# Nanobody mutations against a bacterial major tropism determinant N-terminal domain-containing protein

Target sequence: MSEIKIRRRSRDLPITLSTATASATTIRMEDFAGGVVELGTMSTNATSLQMWGASTDTGPYRRVYKTDGSVADITLAPSTTDGRIYALPDEVFALQFLRVVSATTNSTGTVGIVTLKS

Starting nanobody sequence: QVQLVESGGGSVQAGGSLRLSCAASGTLSGILQYGWFRQAPGKEREGVAALNFVDGKTYYADSVKGRFTVSLDNAKNTVYLQMNSLKPEDTALYYCAAVQRLRSPETGSRLQYYWGQGTQVTVSA

Computed backbone of the complex, before any changes:
């Protein structure tokens, strides 16, 4: 019996964190079902990443919420000496476009890589 | 593989200036950021300044804004930190750091971090 192999497509792009949704990198979500964000070193006072979604690349962007009415944020576990990888919330994979911003200014300038998988 | 070598540390009196240098060598394609960090004894390493290629901007800790300037000489692959109006609380071991995007067709991108050995800055009252 032959084994069925499914090829998962991957897409990644660099991002820079700030608190400003209008200037955040636009991430095209079409055709992807999962993903992570890797963030570099950052202040331990950083708290969370906010997920903002839109149907077009220019917006308008709206804050993503879970079905229980709470925000679909990533809680950070920051390190000043090492990077961290965080799973993207399930809720963002129904979006056409995503922007990711930090809840706090002390993470501004942190670089990361968003990786999406089909 | 990236190597980072800092120089330019030393002792100065408060109000003085120093310029740190960080010579980068090796395979430098894919570097997303050069940064300066510092660590005083008994304290957590903290970011001081960064030169970010993802958005083309520089970033500074609030404690050094207006006093420190980060820059890059592309021809020499050397990152500088100009430190003016130094204070005793700036005393620390200063590290140069780099973040490099490593790509794989099979697995996507990863971030690789590199650190220099550090150069001591001592600011006396």
């Amino acid at each position: 019996m032959s084994e069925i192999k499914i090829r998962r497509r991957s897409r990644d792009l660099p991002i820079t964190l700030s608190t400003a949704t209008a200037s955040a990198t636009t991430i095209r979500m079409e055709d992807f079902a999962g993903g992570v964000v890797e963030l570099g070193t950052m202040s331990t006072n950083a708290t969370s990443l906010q997920m903002w979604g839109a149907s077009t690349d220019t917006g308008p962007y709206r804050r993503v919420y879970k079905t229980d009415g709470s925000v679909a944020d990533i809680t950070l576990a920051p390190s000043t000496t090492d990077g961290r990888i965080y799973a993207l919330p399930d809720e963002v994979f129904a979006l056409q476009f995503l922007r990711v911003v930090s809840a706090t200014t002390n993470s501004t300038g942190t670089v990361g890589i968003v990786t999406l998988k089909s | 593989q990236v190597q980072l070598v800092e120089s330019g540390g030393g002792s100065v009196q408060a109000g003085g200036s120093l310029r740190l240098s960080c010579a980068a060598s090796g395979t430098l394609s894919g570097i997303l950021q050069y940064g300066w960090f510092r660590q005083a004894p008994g304290k957590e390493r903290e970011g001081v300044a960064a030169l970010n290629f993802v958005d083309g901007k520089t970033y500074y800790a609030d404690s050094v804004k207006g006093r420190f300037t980060v820059s890059l000489d592309n021809a020499k692959n050397t990152v500088y930190l100009q430190m003016n109006s130094l204070k005793p609380e700036d005393t620390a071991l200063y590290y140069c750091a780099a973040v490099q995007r490593l790509r794989s067709p099979e697995t996507g991108s990863r971030l690789q971090y590199y650190w220099g050995q550090g150069t001591q800055v001592t600011v006396s009252a």

The site on this bacterial protein spanned several strands and their neighboring loops. The starting nanobody reached the target's Gly109 and Val111 with CDR1, its Pro14 to Thr16 stretch with CDR2, and its Asp12, Glu38 and Ile113 with CDR3. Numbering is sequential along each chain, rather than by an antibody scheme.

All structures and outcomes here were computed, not measured. Each mutant was compared with its parent, the best design up to that point.

## Leu32→Ile and Tyr113→Asp

The Leu32→Ile, Tyr113→Asp mutant was predicted to bind about as well as its parent, which was kept. In CDR1, Ile32 settled against the target's Val111, which leucine had only grazed. In CDR3, Asp113 gave up tyrosine's hydrogen bond to the target's Leu39 backbone and its packing on Gly83, but hydrogen-bonded to Thr41. Gains and losses may have canceled.

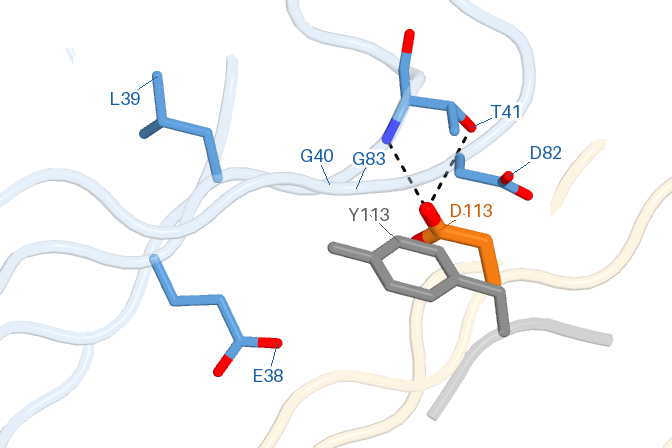
Tyr113→Asp near the target's Leu39, Gly40 and Thr41, with the old side chain gray, the new one orange and target residues blue. Each close-up shows one of several predicted models, with close polar atoms joined by dashes; only those that persist from model to model count as bonds in the text.

## Asp55→Asn, Glu106→Trp and Leu111→Tyr

Asp55→Asn, Glu106→Trp and Leu111→Tyr together gave a far looser predicted binder, and were dropped. The mutant could not be placed reliably on the target. Asp55 in CDR2 and Glu106 in CDR3 had been peripheral, whereas CDR3's Leu111 had packed against the target's Glu38, Gly112 and Ile113. Crowding by tyrosine was plausible, but no mutation was isolated.

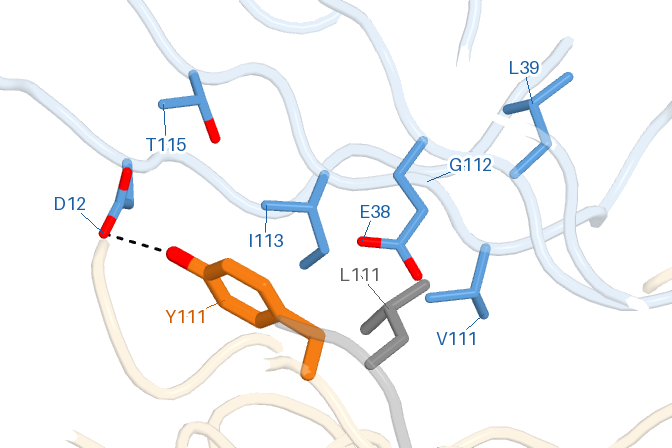
Leu111→Tyr beside the target's Glu38, Gly112 and Ile113.

## Ser109→His and Leu111→Val

In the model, Ser109→His with Leu111→Val appeared to compromise binding, so the parent stayed. In CDR3, His109 preserved a hydrogen bond to the target's Asp12 but lost the one made by serine's backbone. The shorter valine lost leucine's backbone hydrogen bond to the target's Glu38 and its packing on Gly112. Either mutation could have disturbed how the loop lay.

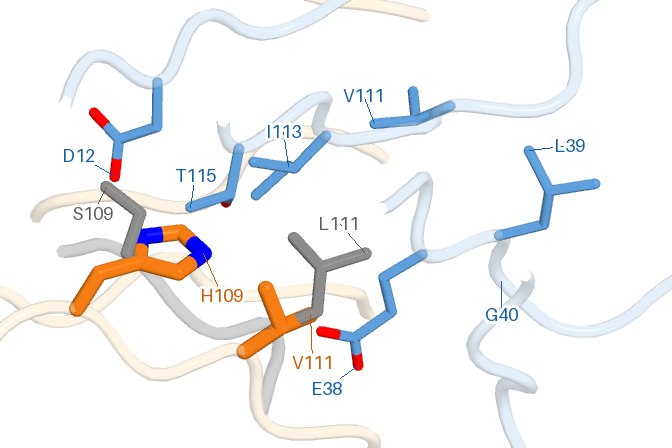
Leu111→Val and Ser109→His near the target's Asp12, Glu38 and Ile113.

## Tyr59→Leu

Tyr59→Leu was a large predicted setback and was discarded. The CDR2 tyrosine had rested on the target's Thr16, Thr108 and Gly109, while leucine only brushed Thr108. A long, flat ring probably covered these small residues in a way that a shorter, branched side chain could not.

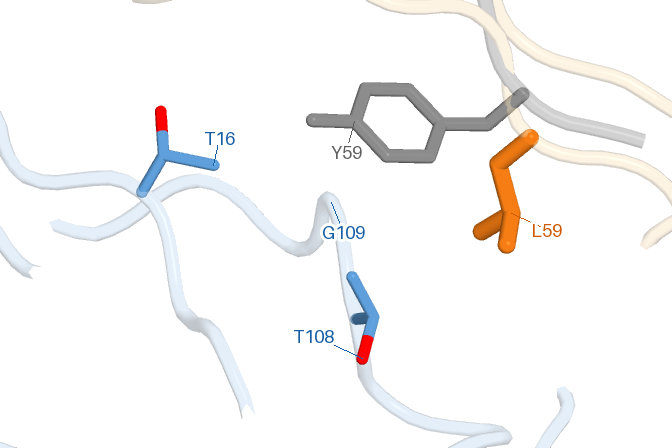
Tyr59→Leu facing the target's Thr16, Thr108 and Gly109.

## Arg110→Lys

Arg110→Lys neither helped nor hurt predicted binding, and arginine was retained. Both side chains at this CDR3 position only skimmed the target's Glu38, so the swap conserved the charge and had little contact to disturb.

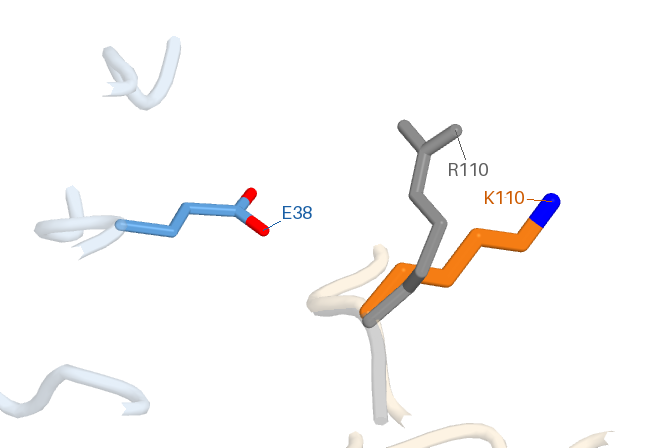
Arg110→Lys next to the target's Glu38.

## Val99→Ile, Arg101→Met and Thr107→Ser

The mutant carrying Val99→Ile, Arg101→Met and Thr107→Ser, all in CDR3, was expected to bind about equally well, and the parent stood. Ile99 reached the target's Val111, while position 107 had no lasting contact before or after. Met101 gave up arginine's salt bridge to the target's Asp12, kept its packing on Ile113 and added Pro14. The salt bridge seemed replaceable, perhaps by nonpolar contact.

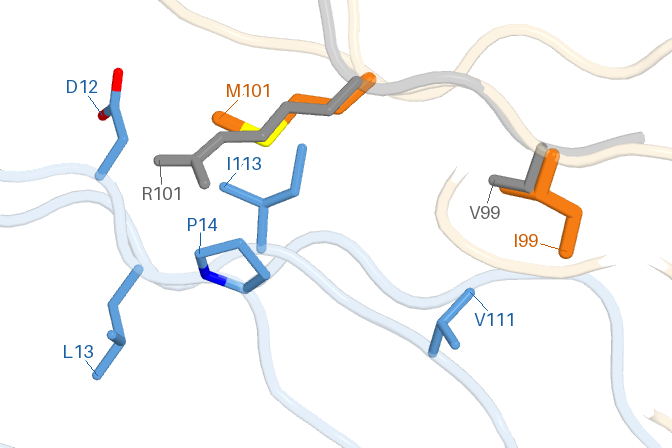
Arg101→Met and Val99→Ile near the target's Asp12, Pro14, Val111 and Ile113.

## Val54→Ser and Asp55→Tyr

With Val54→Ser and Asp55→Tyr in CDR2, the modelled binder was much looser than the parent and was set aside. No dependable bound arrangement emerged. Val54 had sat on a hydrophobic patch formed by the target's Pro14, Ile15 and Val111, which a small polar serine would cover poorly. The bulky tyrosine, replacing an aspartate at the edge of the target's Thr16, could also have been responsible.

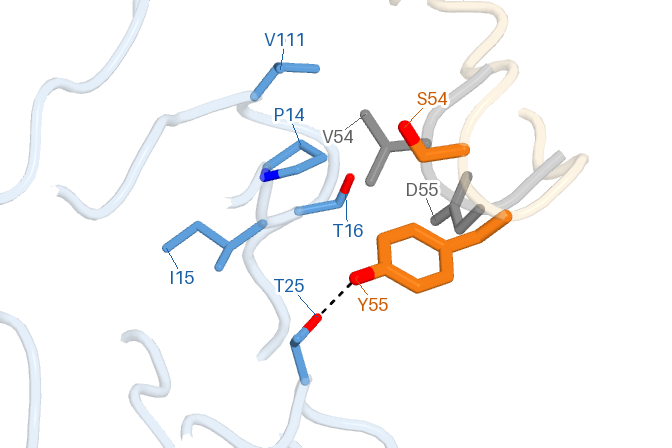
Val54→Ser and Asp55→Tyr by the target's Pro14, Ile15, Thr16 and Val111.

## Leu111→Phe

Leu111→Phe appeared to weaken predicted binding and was not kept. Phenylalanine still packed on the target's Glu38 and Ile113 but, like valine earlier, lost the backbone hydrogen bond to Glu38 and the contact with Gly112. A new salt bridge from the binder's Arg103 to the target's Asp12 did not make up the difference. This single mutation suggested that leucine's shape mattered beyond its hydrophobicity.

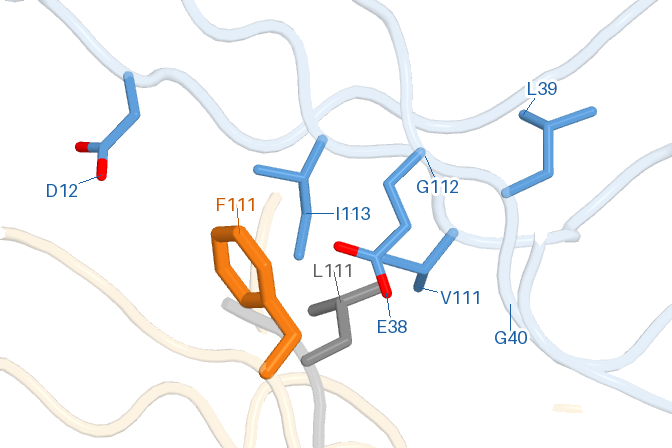
Leu111→Phe against the target's Glu38, Gly112 and Ile113.

## Gln33→Arg and Arg101→Ile

Gln33→Arg with Arg101→Ile was a predicted improvement and became the parent. In CDR1, glutamine had hydrogen-bonded to the target's Gly109 backbone and packed on Val111. The longer arginine packed on both and hydrogen-bonded to the target's Thr41 side chain and the backbones of Thr41 and Thr108. Ile101 stayed on the target's Ile113 without the Asp12 salt bridge. Arginine's bridging of neighboring target loops was an attractive explanation, though the mutations were not separated.

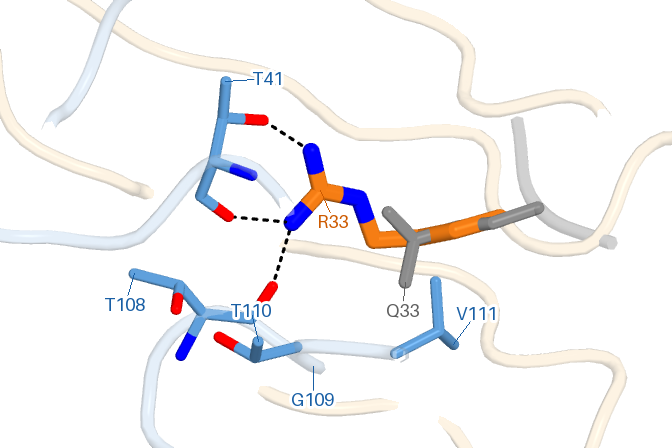
Gln33→Arg among the target's Thr41, Thr108, Gly109 and Val111.

## Tyr113→Arg

Tyr113→Arg hurt predicted binding badly, leaving the parent in place. By now tyrosine hydrogen-bonded to the target's Glu38 and packed on Gly40, Thr41 and Gly83; arginine kept only Gly40. The binder's Arg33 also lost its hydrogen bonds to the target's Thr41 and Thr108. Since aspartate had been tolerated here in an earlier mutant, the incoming positive charge may have mattered more than the missing ring.

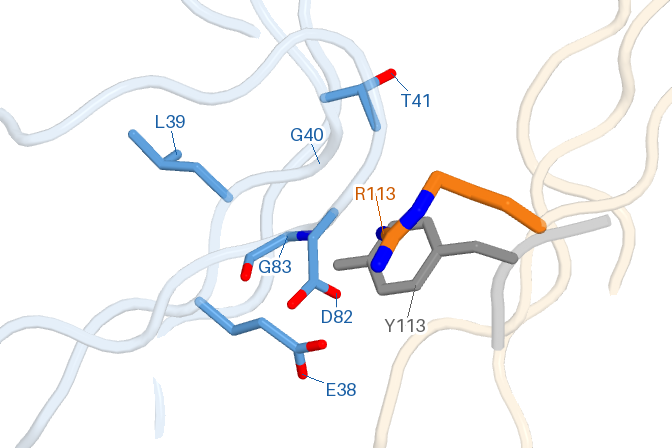
Tyr113→Arg near the target's Glu38, Gly40, Thr41 and Gly83.

## Arg33→Tyr

The Arg33→Tyr mutant was predicted to bind worse, so arginine stayed. Tyrosine kept the hydrogen bond to the target's Thr108 backbone and the packing on Val111, but lost the bonds to Thr41. Its rigid ring and hydroxyl apparently could not span both loops as arginine's flexible chain and broad donor group did.

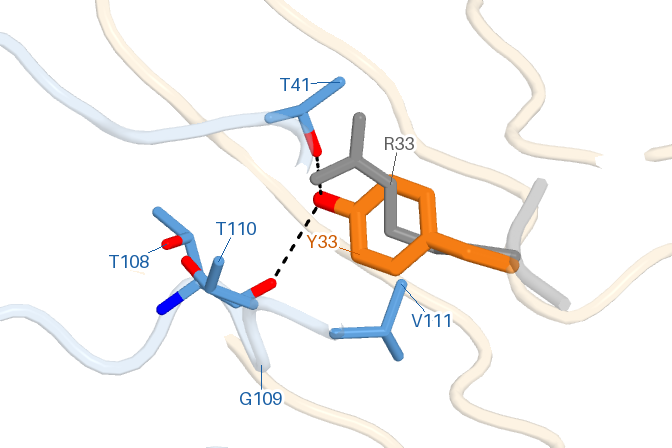
Arg33→Tyr beside the target's Thr41, Thr108 and Val111.

## Leu102→Arg and Gln112→Lys

Leu102→Arg and Gln112→Lys yielded a looser computed binder than the parent and were rejected. Neither CDR3 position touched the target consistently, before or after, so contacts did not explain the result. Both mutations added positive charge, which might have affected the loop indirectly.

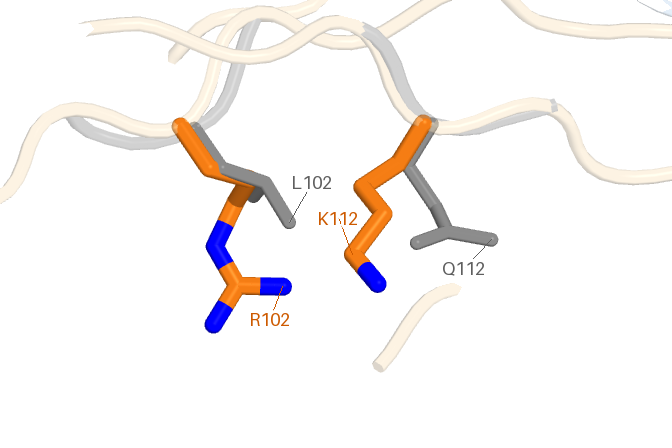
Leu102→Arg and Gln112→Lys, with no target residue near enough to be drawn.

## Val99→Glu

Val99→Glu appeared to boost modelled binding and was carried forward. In this parent, valine packed on the target's Val111. Glutamate kept that contact and added hydrogen bonds to both the backbone and side chain of the target's Thr41. Its carboxylate probably complemented Arg33, offering an acceptor to the threonine that arginine already held. The binder's framework Arg45 also gained contacts with the target's Thr80 and Thr81.

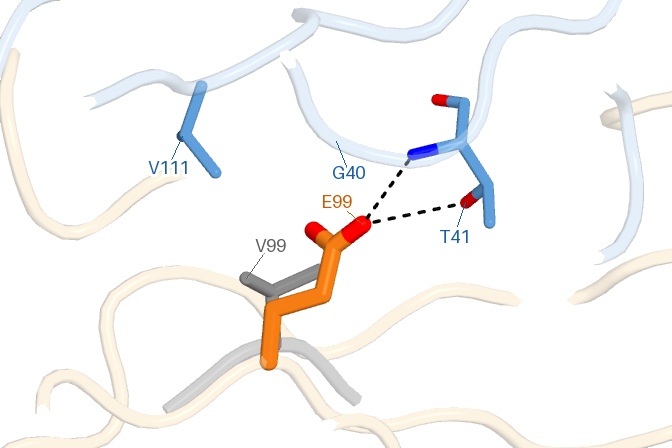
Val99→Glu near the target's Gly40, Thr41 and Val111.

## Leu102→Ile, Gln112→Glu and Tyr113→Thr

The combination of Leu102→Ile, Gln112→Glu and Tyr113→Thr was a predicted improvement and replaced the parent. Positions 102 and 112 remained out of steady contact. Thr113 lost tyrosine's hydrogen bond to the target's Glu38 and only grazed Thr41 and Gly83. Meanwhile, the binder's Arg110 formed a salt bridge with Glu38, and Arg33 gained a hydrogen bond to the target's Gly109 backbone. Removing the ring may have freed Glu38 for Arg110, but no single mutation could be credited.

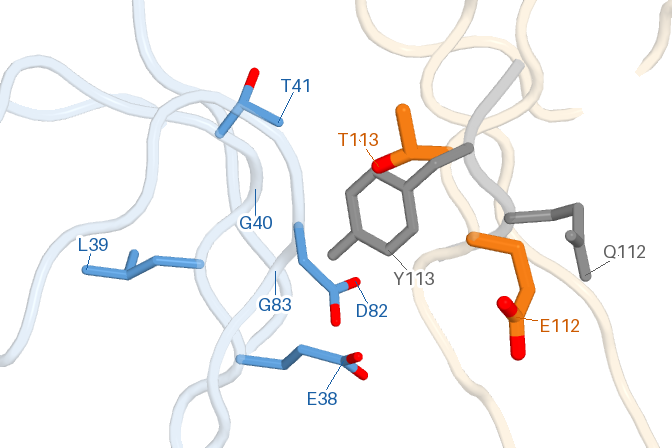
Tyr113→Thr and Gln112→Glu, shown with the target's Glu38, Gly40, Thr41 and Gly83.

## Glu99→Thr

Glu99→Thr hurt predicted binding, and glutamate was retained. Threonine packed on the target's Val111 but made no hydrogen bonds to Thr41, and the binder's Arg33 lost its bond to the target's Gly109. Valine and isoleucine had not bonded to Thr41 either, suggesting that this position needed both length and a polar tip.

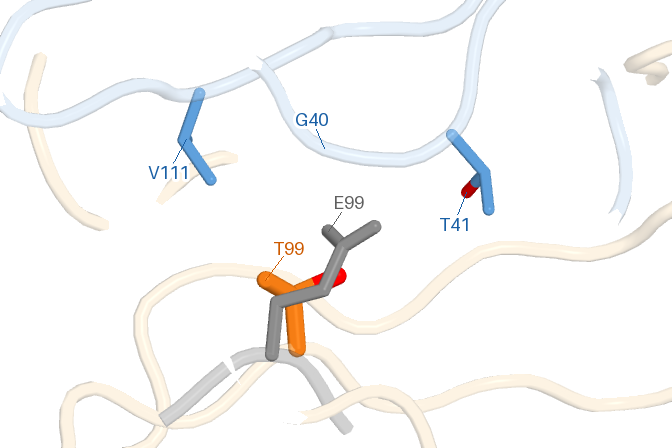
Glu99→Thr near the target's Gly40, Thr41 and Val111.

## The final design

The best design carried Gln33→Arg, Val99→Glu, Arg101→Ile, Leu102→Ile, Gln112→Glu and Tyr113→Thr. It was predicted to bind far better than the starting nanobody, with a confidently modelled interface.

Final sequence: QVQLVESGGGSVQAGGSLRLSCAASGTLSGILRYGWFRQAPGKEREGVAALNFVDGKTYYADSVKGRFTVSLDNAKNTVYLQMNSLKPEDTALYYCAAEQIIRSPETGSRLETYWGQGTQVTVSA

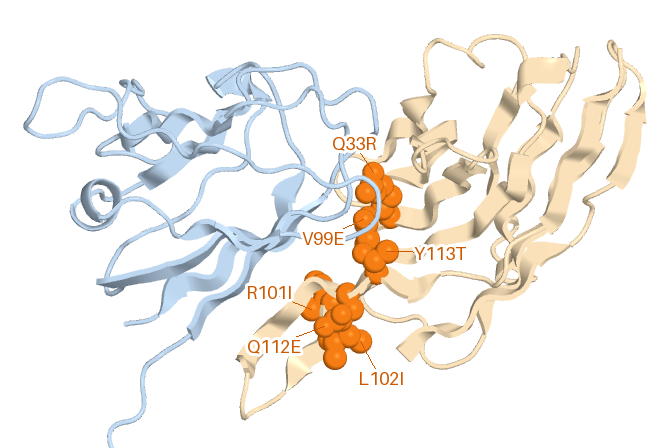
The whole final complex, with the target pale blue, the binder pale orange and side chains that differ from the start as orange spheres.

## What the target wanted

The predictions favored long polar side chains converging on the target's Thr41: a donor, Arg33, that also reached the Thr108 and Gly109 backbones, and an acceptor, Glu99. Around them, they favored an aromatic Tyr59 over the target's Thr108 loop and leucine at binder position 111 against Glu38 and Gly112. The best design also kept the small hydrophobic Val54 on the target's Pro14, Ile15 and Val111, Ser109 bonded to Asp12, and Arg110 paired with Glu38. A nonpolar residue at position 101 could lie on the target's Ile113 without a salt bridge, and position 113 did not need a ring.

On the binder, the predictions disfavored leucine at 59, phenylalanine at 111, tyrosine at 33, threonine at 99 and arginine at 113. Positive charges at 102 and 112, serine at 54 with tyrosine at 55, and valine or tyrosine at 111 also fared poorly, but were tested only in combinations.